Designing a minibinder against a Rothia nasimurium metallo-endopeptidase

The binder covers a surface made of a short helix, several strands and neighboring loops on the target, an ImmA/IrrE family metallo-endopeptidase from Rothia nasimurium. This surface mixes hydrophobic side chains with positively charged ones. All structures and outcomes here come from a predictive model, and real binding may differ.

Target sequence: MRDNRDPWAEAERRGVKIIEVPRRALKNRDGITHGNTIYIAADLTGRELISVLWHELGHHARGDSCFPRALTPRIEAACDLYAAQALINEQELLRLASIYPDNPARIAYELGVADWVLDAWARAYPLVAIEEYAAA

Starting binder sequence: MRYESEEEAVRGMSRMIRRDPEALLRELGEALERADAEQKRILLRALMRVLEKYDPEVGNVRRAAERNPEKFDAIKDGLLMLHLRDYAEEVRRR

A model of the two together, with the target as the first chain:
Amino acid sequence: MRDNRDPWAEAERRGVKIIEVPRRALKNRDGITHGNTIYIAADLTGRELISVLWHELGHHARGDSCFPRALTPRIEAACDLYAAQALINEQELLRLASIYPDNPARIAYELGVADWVLDAWARAYPLVAIEEYAAA
Amino acid sequence: MRYESEEEAVRGMSRMIRRDPEALLRELGEALERADAEQKRILLRALMRVLEKYDPEVGNVRRAAERNPEKFDAIKDGLLMLHLRDYAEEVRRR
Repeated sequence: MRDNRDPWAEAERRGVKIIEVPRRALKNRDGITHGNTIYIAADLTGRELISVLWHELGHHARGDSCFPRALTPRIEAACDLYAAQALINEQELLRLASIYPDNPARIAYELGVADWVLDAWARAYPLVAIEEYAAA
Repeated sequence: MRYESEEEAVRGMSRMIRRDPEALLRELGEALERADAEQKRILLRALMRVLEKYDPEVGNVRRAAERNPEKFDAIKDGLLMLHLRDYAEEVRRR
């Protein structure tokens, strides 16, 4: 796993508590943010865990609330992008893209991020990634 | 919203959830943000009892909280609000 920005250190700086719970208690979600607490599914590991934590830190930074309504797709996309901006170094991405053209799954693996994090980057920066990283 | 006891809260929340679960979600969310520790405990204990009658999956929250006694209140806070929100959305779709 690459040495990405540490989301536990960031949570500590903000006074944010991270609590692992069984996925069923989250109604099969990977995570939620409520106030100054992030709840994550206890079965998350590796690059997926790091990515979900940064997504939830995005909700915290925005001051998102889980009431009165579910968060919109636009808000979810903004938090996916937040994770991408925290975890992806553009120069390293370009280097990996030259090594693994047309293989976004391998690029995401080498970056130490979930596939959806790389997709969020590609959507936000289409001139860089439209031919190589954009999912349909 | 503010209640003197868990039983009073159960009665009040039971009336609200039957009439308009979205209103319960909004009022409870606001109350929890401003509640002191004792009021928060009353509200969350009552919410678990009331909501479990409408969403049996709340039992998953109860079991998670019981397995981690030192995190019991924190586990109930965010997870019960998630379950209430999802229930309110389900009712709205009806």

The 94-residue binder meets the target mainly through helix 5, with helices 2 and 4 alongside. Every change is made in the binder, and each mutant is built from and compared with the incumbent, the best design so far.

1. What follows from changing asparagine 60 to arginine and methionine 81 to tyrosine? Result: The mutant is much less likely to bind, by the model. In helix 4, Asn60 rests against target Arg24 and Ala25, whereas Arg60 brings its positive charge near Arg24. In helix 5, Tyr81 keeps methionine's contact with target His34 but loses Phe67. Binder Arg85 also loses its hydrogen bond to the target's Cys66 backbone. The two changes cannot be judged separately here.

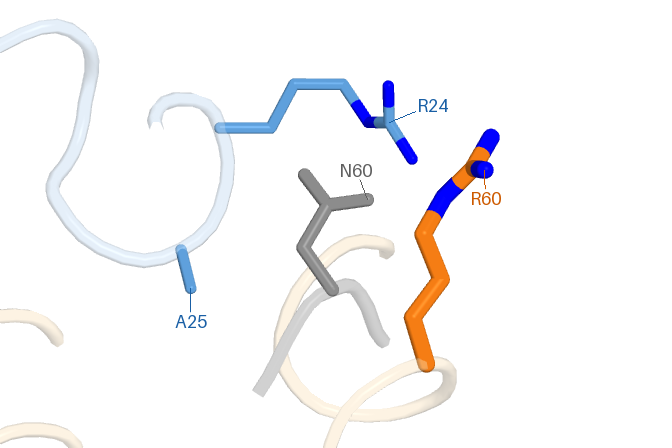
Asparagine 60 to arginine near target Arg24 and Ala25, with the old side chain gray, the new one orange and target residues blue. Here and below, any dashes link polar atoms that lie close in one sampled model; a bond that most other predictions lack is treated as absent in the text.

2. How does the binder fare with leucine 79 to alanine and methionine 81 to phenylalanine? Result: The calculation strongly disfavors the pair. Leu79, in helix 5, fills a hydrophobic patch formed by target Val21, Ala25, Leu26 and Tyr39, while alanine only grazes Ala25. Phe81 retains methionine's partners, so the emptied patch is the likelier cause. Binder Asp55 also loses its salt bridge to target Lys27.

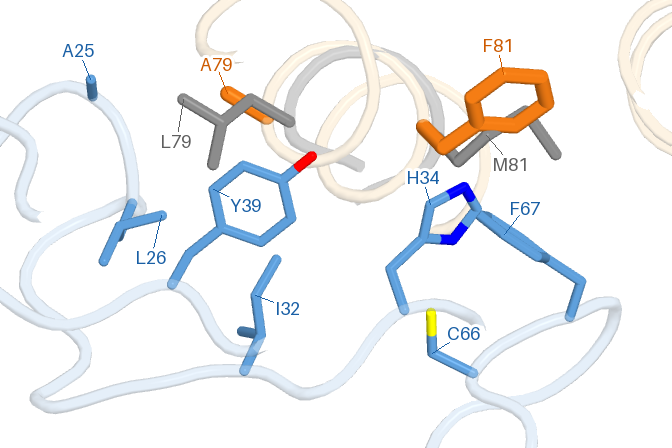
Leucine 79 to alanine and methionine 81 to phenylalanine, with target Ala25, Leu26, His34, Tyr39 and Phe67.

3. What is the effect of glutamate 57 to serine with asparagine 60 to arginine? Result: These helix 4 changes are predicted to impair binding. Short, neutral serine cannot replace the salt bridge from Glu57 to target Lys27. Arg60 touches target Arg24 but no longer Ala25, and binder Ala64 leaves target Pro22, suggesting a looser fit along this helix.

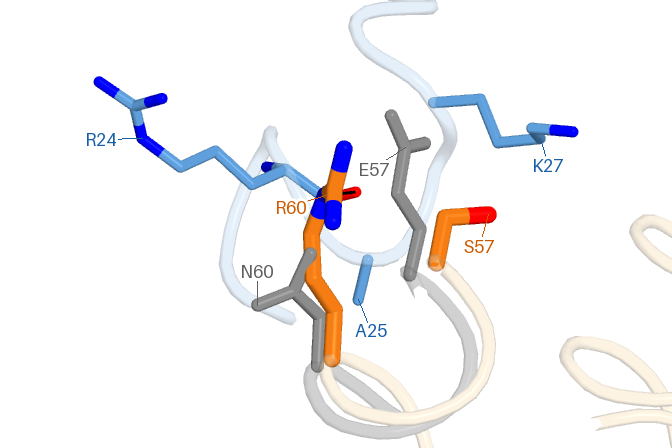
Asparagine 60 to arginine and glutamate 57 to serine, with target Arg24, Ala25 and Lys27.

4. Suppose aspartate 77 goes to leucine and aspartate 86 to histidine? Result: The combination is predicted to be highly deleterious. Asp77 hydrogen-bonds to target His34, and Asp86 forms a salt bridge with target Arg29. Without these helix 5 carboxylates the binder adopts a different pose, with Leu77 against target Pro126 and His86 brushing Glu90 and Leu94. The polar contacts may help set the binder's position.

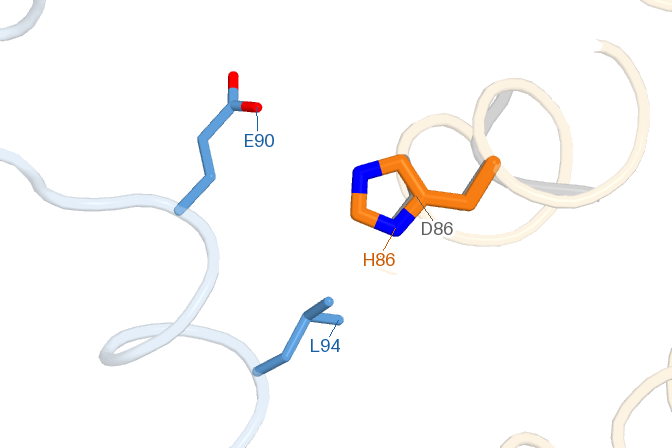
Aspartate 86 to histidine near target Glu90 and Leu94, with the old binder laid onto the new pose.

5. What about isoleucine 75 to leucine and aspartate 86 to asparagine? Result: The model makes binding far less likely. Ile75, in helix 5, lightly touches target Ile19, Val21 and Tyr39, and leucine misses Val21. Asn86 stays against target Lys27 but lacks the charge for a salt bridge to Arg29. That loss, shared with the previous mutant, suggests a need for an acid here, though neither mutant isolates it.

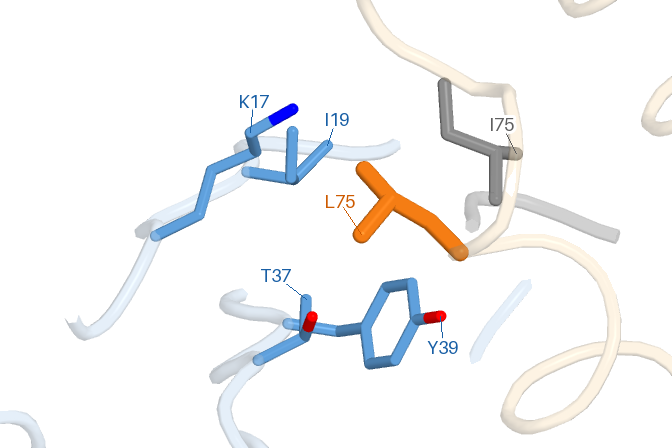
Isoleucine 75 to leucine near target Ile19 and Tyr39, with the old binder laid onto the new pose.

6. How does the model respond to glutamate 22 to aspartate and methionine 81 to glutamate? Result: It predicts great harm and cannot place the binder reliably. Glu22, in helix 2, forms a salt bridge with target Arg69, which a shorter acid might struggle to reach. Met81 lies against target His34 and Phe67, where a carboxylate would probably be costly to shield from water.

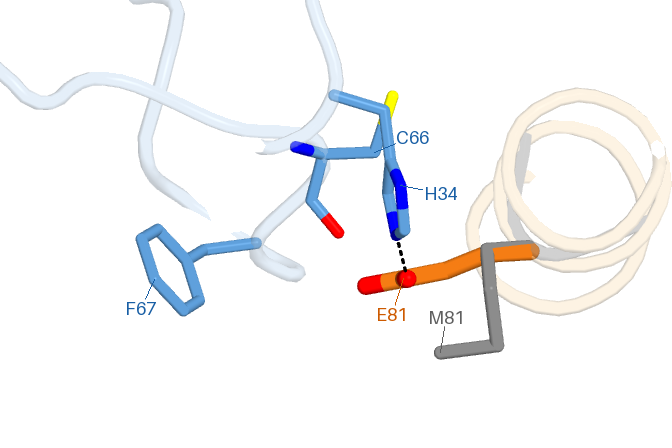
Methionine 81 to glutamate, with target His34, Cys66 and Phe67.

7. What comes of arginine 26 to phenylalanine and arginine 85 to histidine? Result: Predicted binding is severely impaired, and no dependable pose emerges. Arg26, in helix 2, leans on target Pro68. Arg85, in helix 5, lies along target Cys66, Arg69 and Ala70 and hydrogen-bonds to the Cys66 backbone. Although it sits near the like charge of target Arg29, its reach may suit this loop better than a compact ring does.

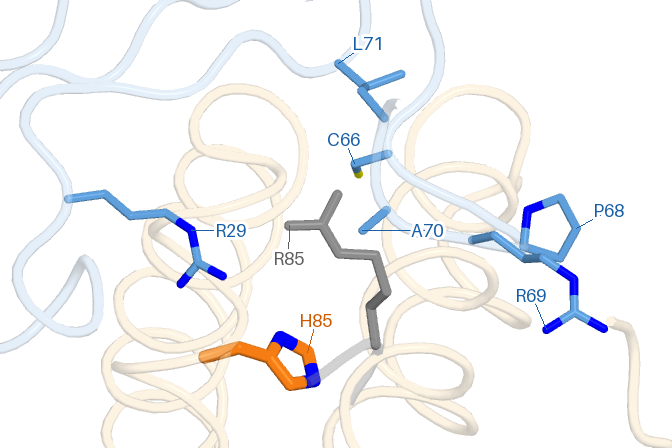
Arginine 85 to histidine near target Arg29, Cys66, Arg69 and Ala70, with the mutant laid onto the earlier design's pose.

8. Where does glutamate 22 to valine with leucine 79 to alanine lead? Result: This mutant is heavily disfavored by the calculation, and its placement is uncertain. Valine cannot form a salt bridge with target Arg69, and alanine is too small to fill the patch around target Val21 and Leu26. Both Ala79 mutants fare badly, which points to a need for bulk there, although each carries a second change.

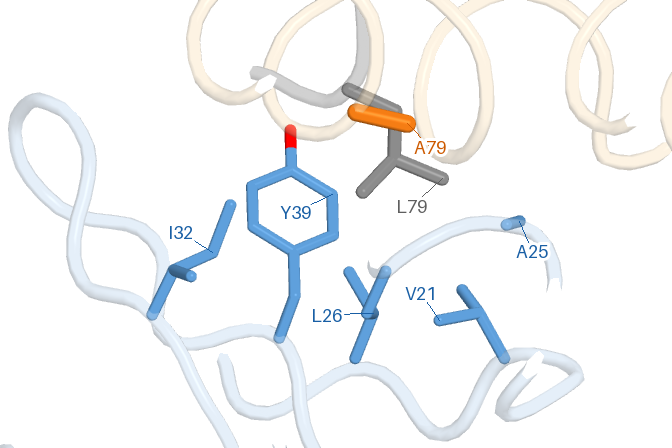
Leucine 79 to alanine, with target Val21, Ala25, Leu26 and Tyr39.

9. What happens with histidine 83 to tyrosine and glutamate 89 to leucine? Result: The two helix 5 changes are predicted to be deleterious. Tyr83 keeps histidine's contact with target Lys27 and adds a hydrogen bond to the Ala25 backbone, while Leu89 loses glutamate's faint contact with target Arg69 and Ala70. Binder Glu57 gains a salt bridge to target Arg24, but binder Asn60 and Ala64 lose their contacts. The gains may not offset that loosening of helix 4.

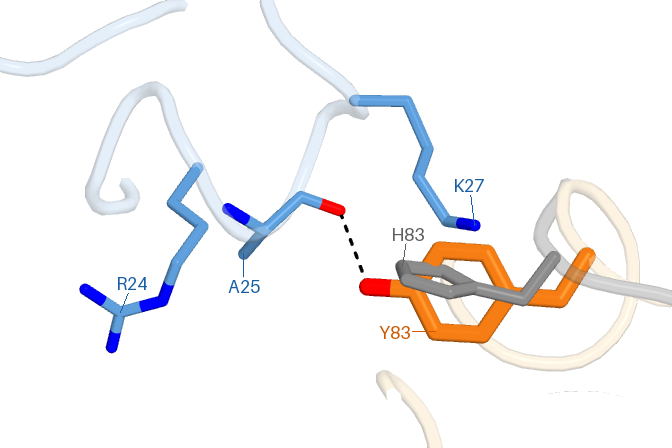
Histidine 83 to tyrosine, with target Arg24, Ala25 and Lys27.

10. How do glycine 29 to lysine and aspartate 77 to glutamate fare? Result: They are predicted to improve binding, and this mutant becomes the incumbent. Gly29, in helix 2, makes no lasting contact, whereas lysine reaches target Phe67, plausibly with its hydrocarbon stem. The longer Glu77 keeps the hydrogen bond to target His34 and also lies against that residue. Binder Ile75 settles onto target Val21 as well. Either change could supply the gain.

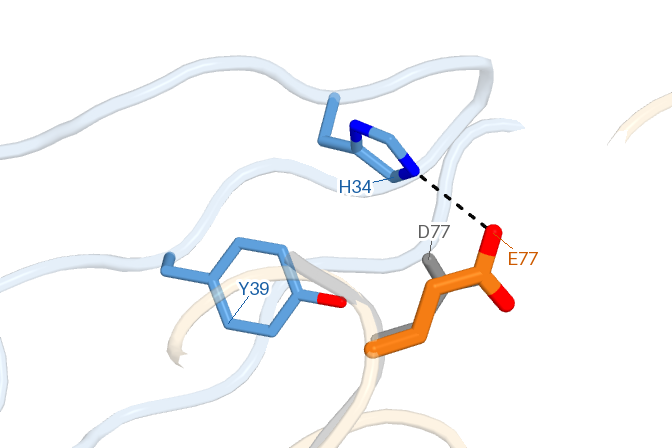
Aspartate 77 to glutamate, with target His34 and Tyr39.

11. What follows from arginine 67 to tyrosine and leucine 82 to asparagine? Result: The mutant is much less likely to bind, by the model, which finds no reliable pose. Binder Arg67, in helix 4, has no regular target partner. Leu82, in helix 5, nestles among target Leu26, Arg29 and Ile32. Asparagine may be too short for its polar amide to suit that spot, although the tyrosine could also contribute.

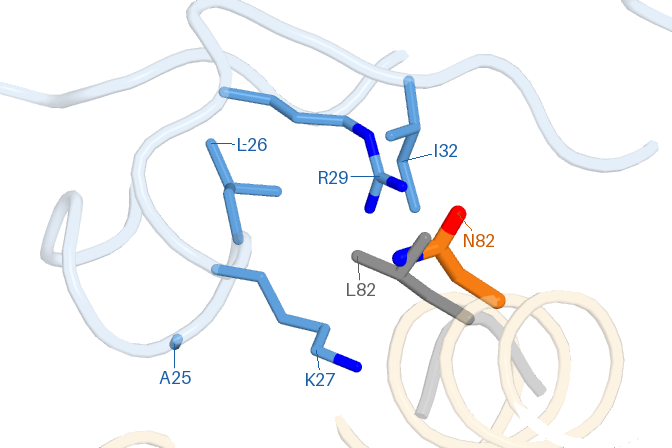
Leucine 82 to asparagine, with target Leu26, Arg29 and Ile32.

12. Suppose glycine 78 goes to asparagine and arginine 92 to glycine? Result: The changes are predicted to be very harmful, leaving the binder's position unresolved. The backbone of Gly78 hydrogen-bonds to target Tyr39, a close approach that a side chain could obstruct. Gly92 removes a like charge near target Arg69, but also gives up contact with it and may weaken the end of helix 5.

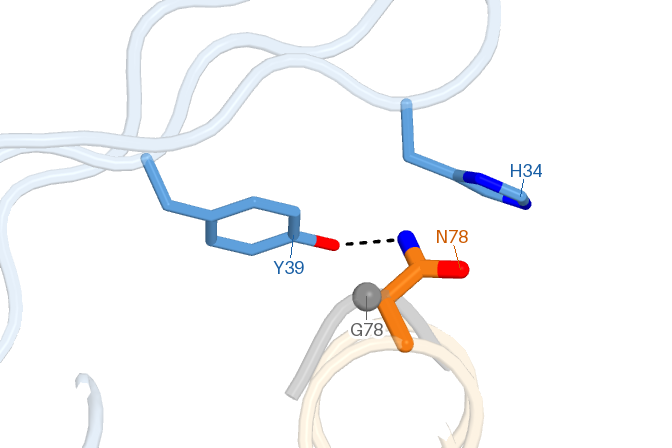
Glycine 78 to asparagine, with target His34 and Tyr39.

13. What is the effect of asparagine 60 to arginine with alanine 74 to isoleucine? Result: The pair is predicted to be neutral, and the incumbent stays. Ile74, in helix 5, keeps the backbone hydrogen bond to target Tyr39 and adds contact with Ile19 and Thr37. Arg60 touches target Arg24 and Ala25 despite the like charge. Binder Glu57 loses its salt bridge to target Lys27, and binder Leu79 leaves target Tyr39, so gains and losses may cancel. Arg60 alone need not be damaging.

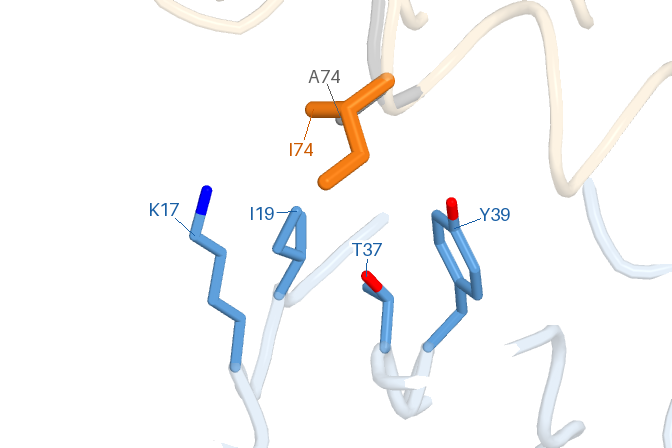
Alanine 74 to isoleucine, with target Ile19, Thr37 and Tyr39.

14. What about asparagine 60 to serine and histidine 83 to aspartate? Result: The calculation strongly disfavors them and yields no trustworthy pose. Serine offers less surface to target Arg24 and Ala25. Aspartate might seem a match for target Lys27, but it lacks the ring that His83 lays against that residue, which may matter more than charge.

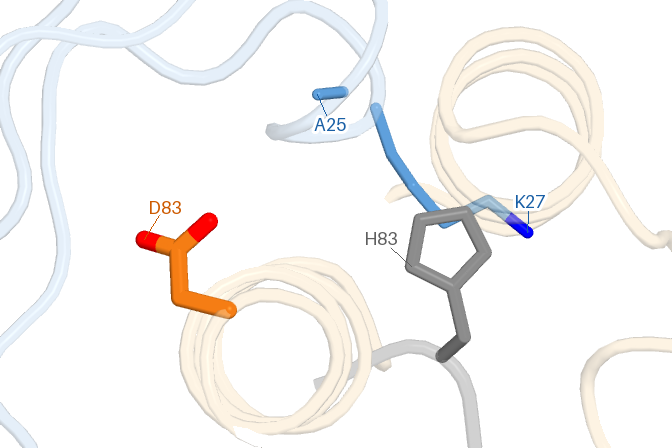
Histidine 83 to aspartate near target Ala25 and Lys27, with the mutant laid onto the earlier design's pose.

15. What comes of glutamate 38 to arginine and phenylalanine 72 to serine? Result: The changes are predicted to be beneficial, and both pass into a new incumbent. Neither position 38 in helix 3 nor position 72 in helix 5 touches the target consistently, before or after. The contacts do not explain the gain.

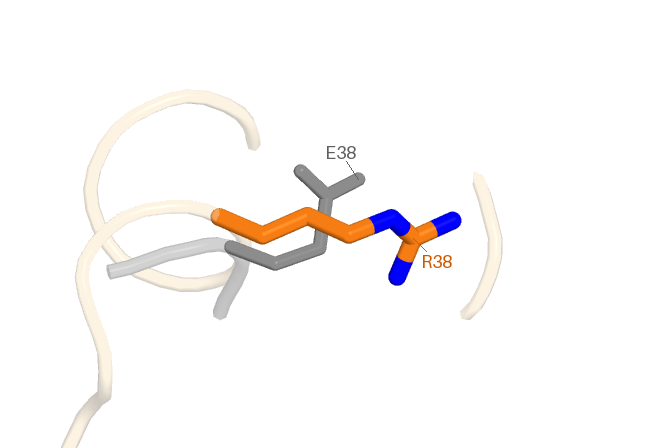
Glutamate 38 to arginine, with no target residue close enough to be drawn.

16. How does the binder fare with lysine 71 to leucine and glutamate 77 to aspartate? Result: A steep fall in binding is predicted, with no settled pose. Lys71, in the loop before helix 5, rests against target Ile19, and Glu77 both touches and hydrogen-bonds to target His34. Shortening the acid may weaken that fit. Yet the starting design holds its pose with Asp77, so Leu71 or the intervening changes probably play a part.

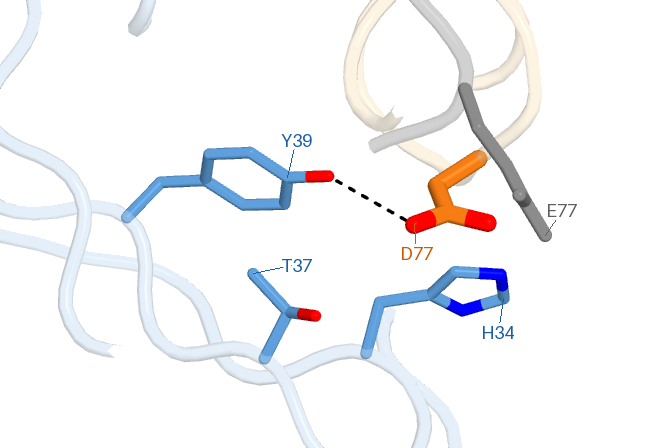
Glutamate 77 to aspartate, with target His34, Thr37 and Tyr39.

17. What happens with leucine 25 to lysine and lysine 29 to methionine? Result: These helix 2 changes are predicted to be highly deleterious. Leu25 covers target Phe67 and Pro68, whereas Lys25 touches only Phe67. Met29 preserves the contact with Phe67. Binder Asp86 gains a salt bridge to target Lys27, but binder Glu77 loses its hydrogen bond to target His34. Putting a charge on the hydrophobic loop surface is a plausible cause.

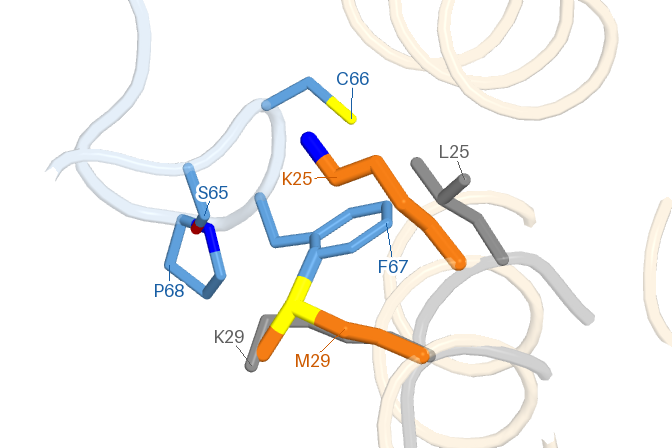
Lysine 29 to methionine and leucine 25 to lysine, with target Ser65, Cys66, Phe67 and Pro68.

18. How does the model respond to leucine 82 to glutamine and histidine 83 to tyrosine? Result: It predicts that they are harmless, with no clear gain, so the incumbent remains. Gln82 loses target Leu26 but still reaches Arg29 and Ile32, perhaps because it is longer than asparagine. Tyr83 keeps the hydrogen bond that His83 now makes to the target's Ala25 backbone and adds further contact with Ala25, which may compensate. Binder Lys29 shifts from target Phe67 to Cys66.

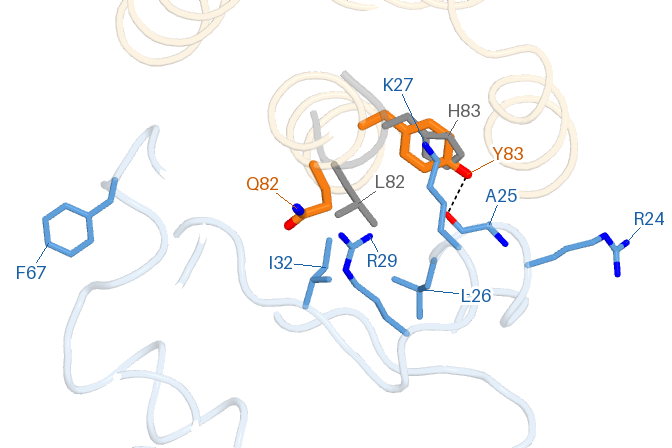
Leucine 82 to glutamine and histidine 83 to tyrosine, with target Ala25, Leu26, Lys27, Arg29 and Ile32.

19. Where does glutamate 57 to glutamine with glutamate 77 to threonine lead? Result: Binding becomes far less likely, by the model, and the pose is unreliable. Glu57 only skims target Lys27 in this incumbent, while Glu77 is closely engaged with target His34. Short, uncharged threonine is therefore the stronger suspect, though both changes remove negative charge facing a basic surface.

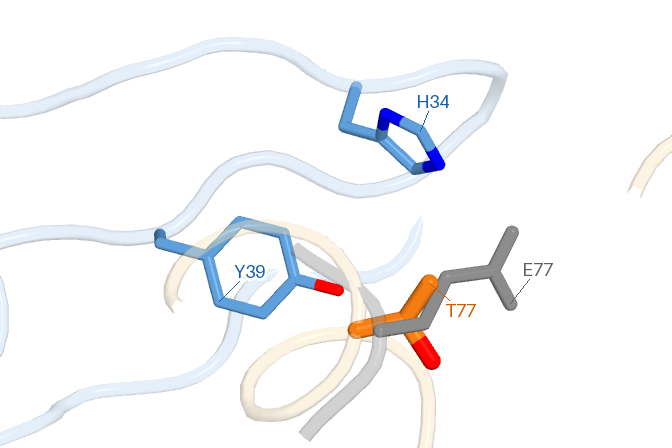
Glutamate 77 to threonine near target His34 and Tyr39, with the mutant laid onto the earlier design's pose.

The best design is mutant 15, which carries glycine 29 to lysine, glutamate 38 to arginine, phenylalanine 72 to serine and aspartate 77 to glutamate. By the model, it is far more likely to bind than the starting design, and its interface is predicted with confidence.

Final binder sequence: MRYESEEEAVRGMSRMIRRDPEALLRELKEALERADARQKRILLRALMRVLEKYDPEVGNVRRAAERNPEKSDAIKEGLLMLHLRDYAEEVRRR

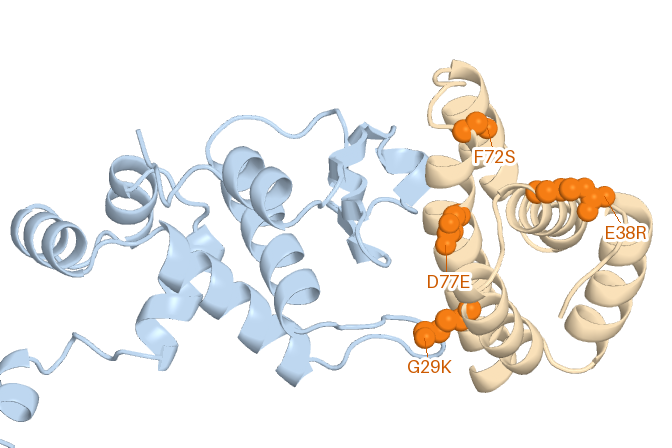
The whole final complex, with the target pale blue, the binder pale orange and the side chains that differ from the start as orange spheres.

What does this target want from a binder? Because the changes come in pairs, each preference is an inference. The predictions favor a helix 5 that lays Ile75 against target Ile19 and Val21, bulky hydrophobic Leu79 in the patch around Leu26, and Met81 against target Phe67. Position 82 suits leucine, with glutamine tolerated alongside Tyr83, and position 83 suits a ring that can hydrogen-bond to the target's Ala25 backbone. Gly78 leaves room for target Tyr39, while position 74 can accept a larger side chain.

Around this core, the predictions favor acids: Glu77 at target His34, Asp86 at target Arg29 and Asp55 at target Lys27. The target loop from Phe67 to Ala70 is best covered by hydrophobic Leu25 and the long side chains of binder Arg26, Lys29 and Arg85. Binder Arg38 and Ser72 are favored as a pair despite lacking steady contacts. The calculations argue against shrinking Leu79, enlarging Gly78, neutralizing the acids at 77 and 86, placing short polar residues at 82 or 83, and putting a charge at 25 or 81.